# Side-chain swaps in a nanobody against a VapC toxin

The starting design is a nanobody (VHH) modelled with its CDR2 and CDR3 loops against a largely helical patch of its target, a VapC family toxin from a type II toxin-antitoxin system of Hymenobacter. All structures and binding effects here are computed, and none is measured.

Target sequence, possibly one domain of the protein: MRALLDTNIIIEFWKKNPLMLRHLQVFVPNGFIISAATEAELIVGALNRADLQKIRQDLQLLEVLPLTPAISQLTSDLLVKYTLSHCLSFTDALIAATALHHRLPLFTLNRKDFHYIAGL

Starting nanobody: QVQLQESGGGLVQPGGSLTLSCAASGYTGSIATMGWFRQAPGKENEGVAAILIIYGITTYADSVKGRFTISRDNAKDTVYLRMNSLKPEDTAIYYCASYKKLTFRESKADYWGQGTQVTVSS

Backbone model:
Amino acid sequence: MRALLDTNIIIEFWKKNPLMLRHLQVFVPNGFIISAATEAELIVGALNRADLQKIRQDLQLLEVLPLTPAISQLTSDLLVKYTLSHCLSFTDALIAATALHHRLPLFTLNRKDFHYIAGL
Amino acid sequence: QVQLQESGGGLVQPGGSLTLSCAASGYTGSIATMGWFRQAPGKENEGVAAILIIYGITTYADSVKGRFTISRDNAKDTVYLRMNSLKPEDTAIYYCASYKKLTFRESKADYWGQGTQVTVSS
């Protein structure tokens, strides 16, 4: 199964949460895929230089889908449509736009933050 | 560079068991995933089982779930495939593969073993 994993999924994976490890088994065949927005959130969350180096090493094991002009436009379109009605954040819009652009389902702990987005 | 050596193949009767080993050598600290593929005569290569080395997460083909178990030793350099309740359709050459990333996609394998033959016949 191939899906875009959101930031909280990766955080729980890195903690080796037993339930998360069990849920992620289905994605092993195709690898673990994240957006550039998730990569940035994980880097920004570093506590110190040693933590940053470990985060960078762990990120090398994942597939990161880059931002593109098309994803940037779709992010803007999603924000126009949903920021006032559903409080869609910039980061969530980037993640959703990446999933929509690549026609990937989104695997998330926060389904309420994304379920209203058409085509997602 | 990583080298992979399979062992433990052979001839077994239906319902029997075998355990395959894949020993890794070289720069084994770079290994994130190890797994097994198989190729039966006239068939495409099939992913059988994989393990993410650091995380212990395993995955199995539907055709082998409940019958096969992938594991590794504590030294992290050898993985095993314990195959129980073997069927004639399990007959194939079994290949070990290793990955620098957390994936089991065939096209992304970084290193391959030479293969070991498993034959299940009455």

Residues are numbered sequentially along each chain, not by an antibody scheme. In CDR2, L52, Y55, I57 and T59 together cover target F13, K16, L21, Q25, V28, P29 and F32. In CDR3, L102 rests against target F13, F32 and L61, and F104 against target V28 and P29. Binder K101, L102, F104 and R105 all hydrogen-bond to the target's backbone. R105 also forms a salt bridge with target E63, while lying near the like charge of target R2.

Each mutant is compared with the parent, meaning the best design so far.

## I54L

The swap I54L leaves predicted binding about the same. The CDR2 isoleucine only grazes target K16, and with leucine a backbone hydrogen bond forms to that residue. The extra bond brings no evident benefit, and the starting design remains the parent.

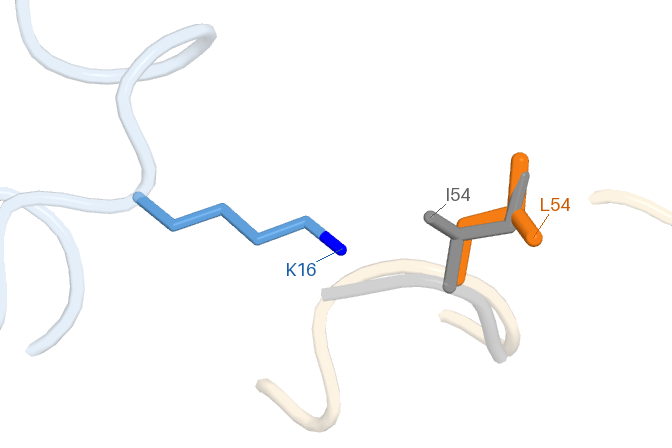
I54L beside target K16, with the old side chain in gray, the new one in orange and the target in blue. These views use one predicted model apiece and draw its polar contacts as dashes; the text counts only contacts that most of the models share.

## I54A/L102Y

Together, I54A and L102Y are predicted to strengthen binding. A54 stays at the fringe of target K16. In CDR3, Y102 keeps the leucine's contacts, reaches target L62 and adds a backbone hydrogen bond with target F32. The larger aromatic side chain plausibly fills this hydrophobic patch better, although this mutant alone cannot separate the two swaps. Both are carried forward.

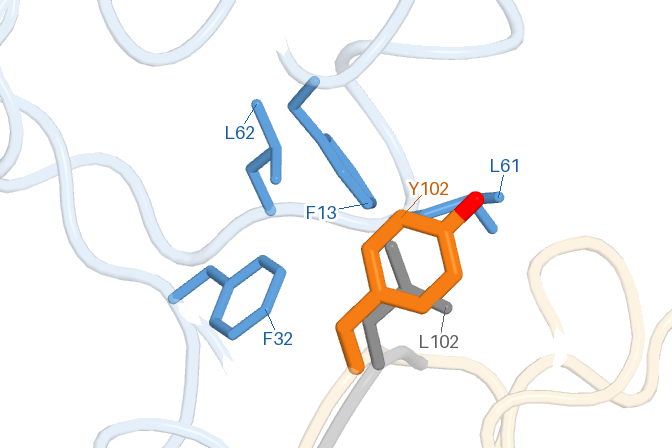
L102Y among target F13, F32, L61 and L62.

## F104Y

F104Y is predicted to bind much worse. Either ring lies against target V28 and P29, and the backbone hydrogen bond to V28 persists, so the contacts do not explain the loss. One possibility is that the added hydroxyl is poorly accommodated by this nonpolar surface. The parent keeps F104.

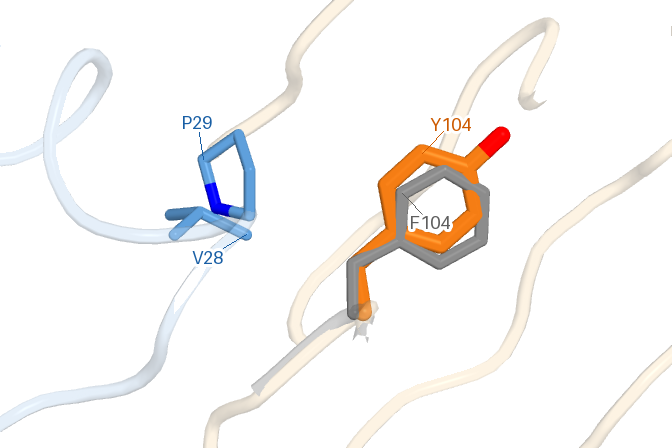
F104Y with target V28 and P29.

## Y102P

The Y102P mutant is a far poorer predicted binder. The parent's tyrosine touches target F13, F32, L61 and L62, but the mutant cannot be placed reliably on the target. Proline lacks both an aromatic ring and a backbone NH, so it may disrupt the packing as well as the main-chain bonding to target F32 and L61. The swap is dropped.

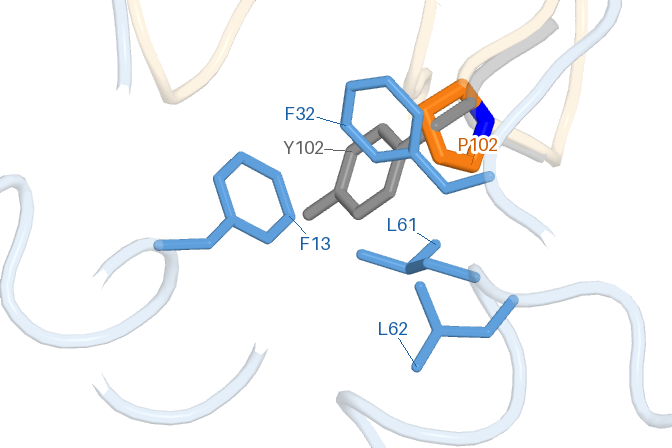
Y102P with target F13, F32, L61 and L62.

## F104T

F104T is predicted to weaken binding sharply. Threonine makes backbone hydrogen bonds with target V28 and P29 but loses the ring's packing against them, and binder T59 also loses contact with P29. Backbone bonds apparently cannot replace that nonpolar cover. Read alongside F104Y, this suggests a preference for a large, wholly nonpolar side chain, and F104 stays.

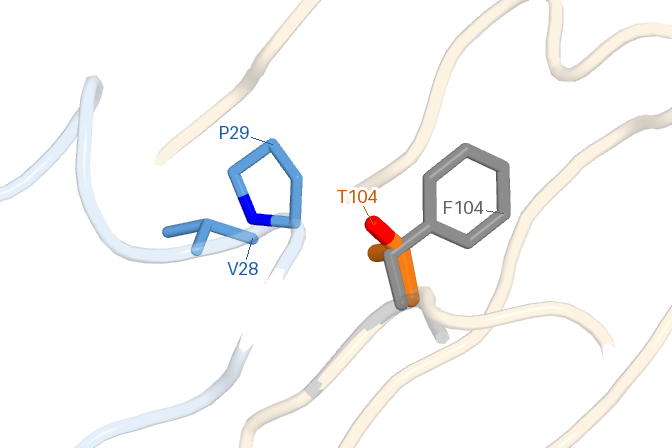
F104T beside target V28 and P29.

## I57V

I57V gives a better predicted binder. In the parent, this CDR2 isoleucine touches target F13, L21, L24 and Q25, whereas valine, one carbon smaller, keeps only L21 and Q25. Meanwhile A32, in the binder's CDR1, comes into contact with target L61. The smaller residue may let the nanobody settle more comfortably, even with fewer local contacts. This mutant becomes the parent.

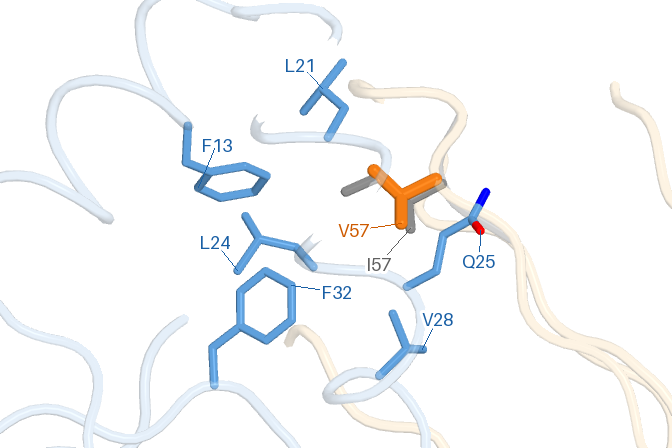
I57V with target F13, L21, L24, Q25, V28 and F32.

## A54W/K101Y

With A54W/K101Y, the nanobody is predicted to bind far worse. Despite its size, W54 hardly meets target K16. Y101 lies against target Q60 and L61 but gives up the lysine's hydrogen bonds to the backbone of target Q60 and L62. Losing those bonds is a plausible cause, though the bulky tryptophan may share the blame. Neither swap is kept.

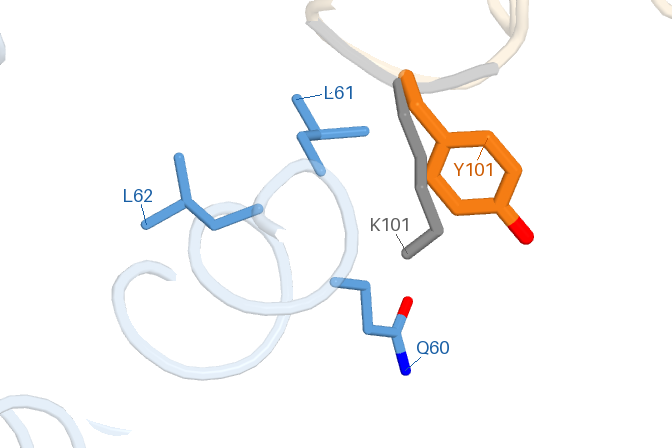
K101Y beside target Q60, L61 and L62.

## L52I

L52I is predicted to strengthen binding. The CDR2 leucine contacts target F13, V28 and F32, while isoleucine touches only V28, so added contact does not explain the gain. The two side chains are the same size, and branching nearer the backbone may simply suit this space better. I52 joins the parent.

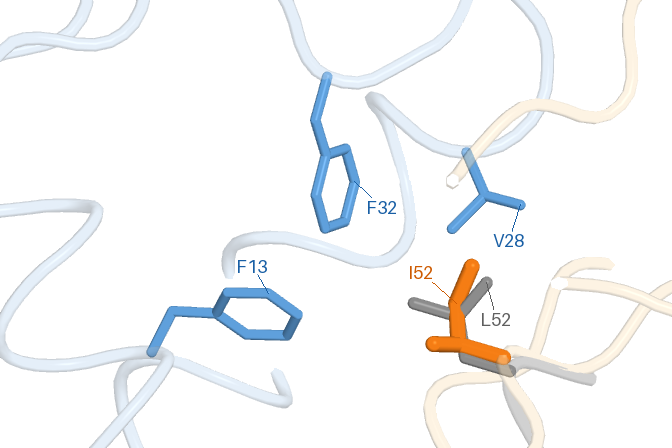
L52I with target F13, V28 and F32.

## T103Y

The T103Y swap makes a poorer predicted binder. Both residues only skim target V28, P29, N30 and G31, and the differences appear elsewhere. Binder T58 gains a hydrogen bond to target Q25, and binder F104 a backbone bond to target P29. However, binder A32 leaves target L61, and binder K101 loses its bonds to target Q60 and L62. The ring seems to shift the binder into a less favorable position, and T103 is retained.

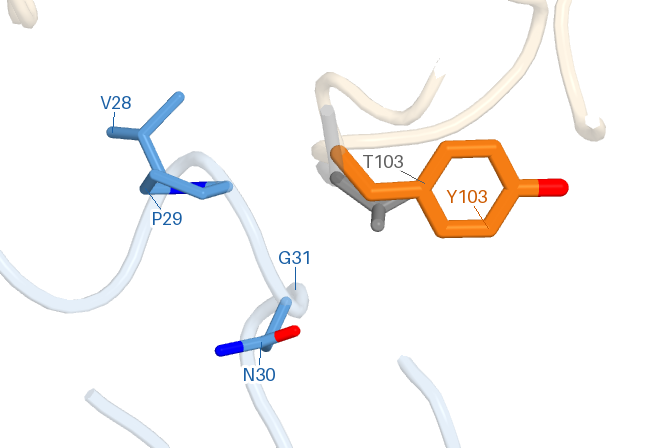
T103Y near target V28, P29, N30 and G31.

## Y55S

Y55S is predicted to weaken binding. The CDR2 tyrosine spreads across target F13, W14, K16 and L21, whereas serine reaches only F13. A new backbone hydrogen bond from binder A54 to target K16 apparently does not make up for the uncovered surface. Y55 stays in the parent.

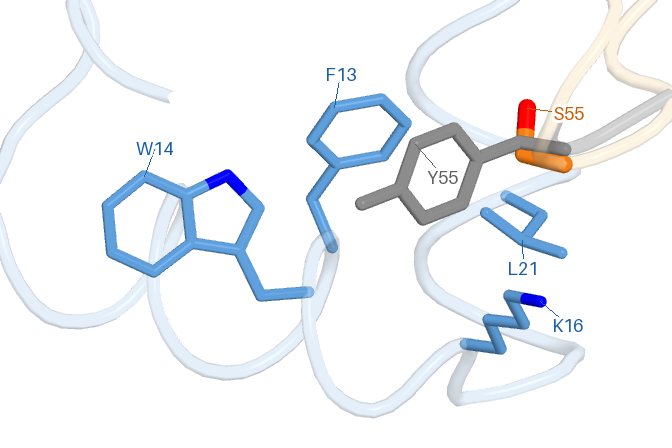
Y55S with target F13, W14, K16 and L21.

## Y102L

The reversion Y102L is predicted to bind much worse. Leucine preserves the backbone bonds with target F32 and L61 but no longer reaches target L62. Binder K101 also loses its bond to L62, and binder A32 its contact with target L61. This single swap isolates the value of the tyrosine and suggests that it drove the earlier gain from I54A/L102Y. The parent is unchanged.

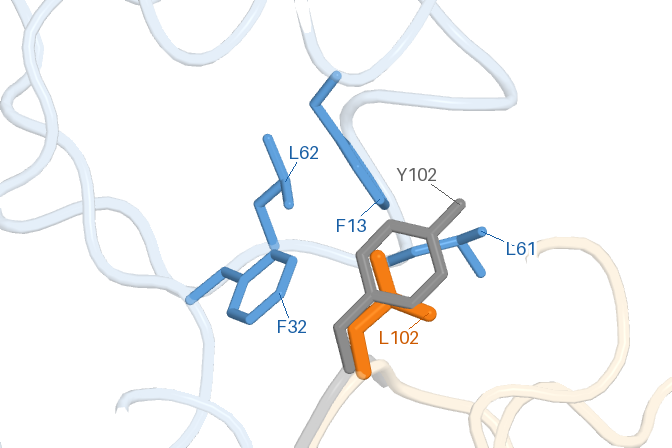
Y102L among target F13, F32, L61 and L62.

## K101W

K101W yields a poorer predicted binder. Tryptophan rests on target L62 and E63, giving up the lysine's contact with target L61 and its bonds to the backbone of Q60 and L62. Both aromatic replacements tried here lose those bonds, which suggests that lysine's flexible chain and terminal amine are well suited to reaching the target's carbonyls. K101 is kept.

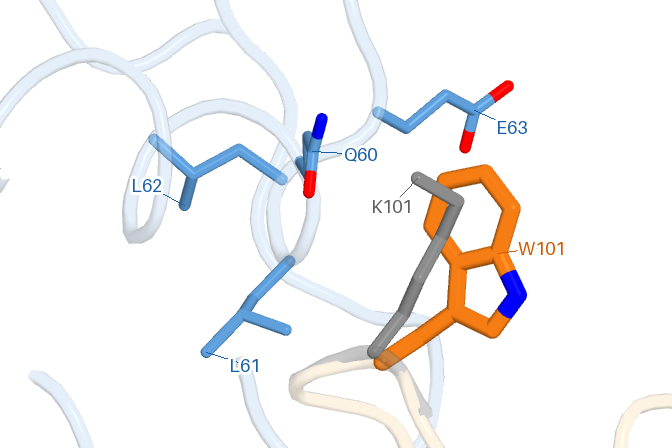
K101W with target Q60, L61, L62 and E63.

## V57I/Y102L

Combining V57I with Y102L is predicted to weaken binding greatly. I57 regains target F13, while L102 loses target L62. Binder A32 and K101 suffer the same losses as with Y102L alone, and binder Y55 parts from target W14. Because Y102L is already so costly by itself, the share due to V57I is unclear. Both swaps are discarded.

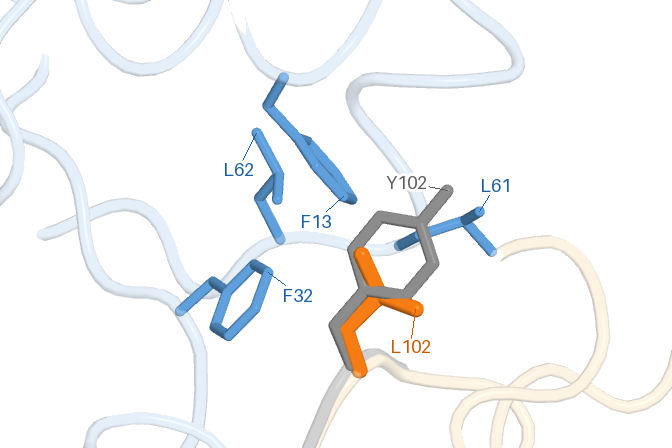
Y102L beside target F13, F32, L61 and L62.

## Y55I/Y102E

The Y55I/Y102E mutant is a much poorer predicted binder. No dependable model of its complex emerges, so there are no new contacts to compare. It removes two broadly packed rings and puts a negative charge at a position that faced target F13, F32, L61 and L62. Burying a charge there would probably be costly, but neither swap is tested alone. The parent keeps both tyrosines.

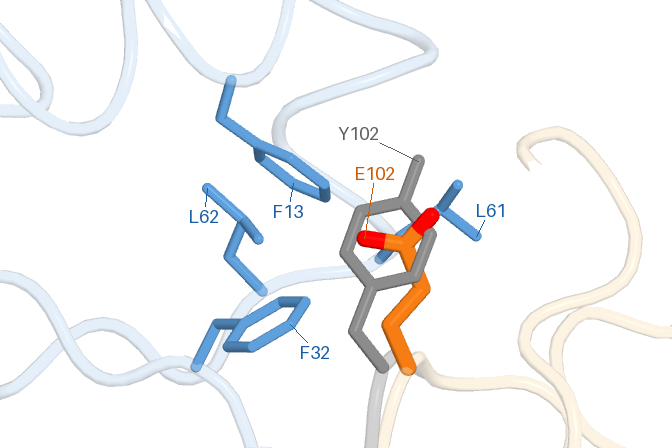
Y102E with target F13, F32, L61 and L62.

## I52L/Y102L

I52L/Y102L is predicted to bind worse. L52 regains target F32, while L102 loses its packing against target F32 and L62 and its backbone bond with F32. Binder A54 gains a backbone bond to target K16, but binder A32 leaves target L61 and binder K101 loses its bond to L62.

The penalty is milder than for Y102L alone. Perhaps L52 partly covers target F32 when the tyrosine is absent, which would make the best residue at one position depend on the other. Neither swap is carried forward.

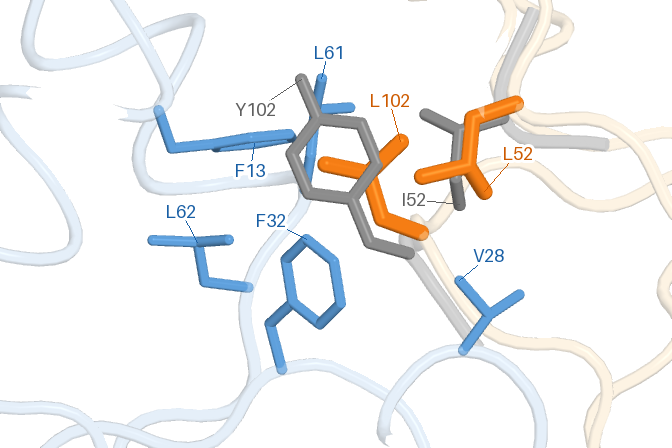
I52L and Y102L with target F13, V28, F32, L61 and L62.

## L52I/I54A/I57V/L102Y

The best design overall carries L52I/I54A/I57V/L102Y. It is predicted to bind far better than the starting nanobody, and its interface is modelled with confidence.

Final nanobody: QVQLQESGGGLVQPGGSLTLSCAASGYTGSIATMGWFRQAPGKENEGVAAIIIAYGVTTYADSVKGRFTISRDNAKDTVYLRMNSLKPEDTAIYYCASYKKYTFRESKADYWGQGTQVTVSS

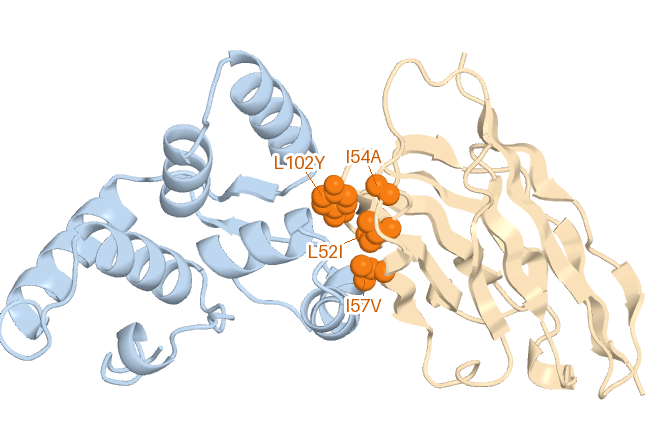
The final complex, with the target in pale blue, the binder in pale orange and the side chains that differ from the start as orange spheres.

## What this target wants from a binder

The predictions favor aromatic cover of the target's hydrophobic patch, supported by hydrogen bonds to its backbone. In CDR3, that means tyrosine at 102 against target F13, F32, L61 and L62, phenylalanine at 104 over target V28 and P29, and lysine at 101 reaching the backbone of target Q60 and L62.

In CDR2, they favor a broad tyrosine at 55 and compact, beta-branched residues nearby: isoleucine at 52 and valine at 57. Binder position 54 is peripheral, and its alanine has no separately demonstrated benefit. Binder A32, T59 and R105 also touch the target, but their preferences are untested.

In the binder, the predictions argue against leucine or proline at 102, and probably a charge there too. They also disfavor tyrosine or threonine at 104, serine at 55, and bulky aromatics at 101 or 103.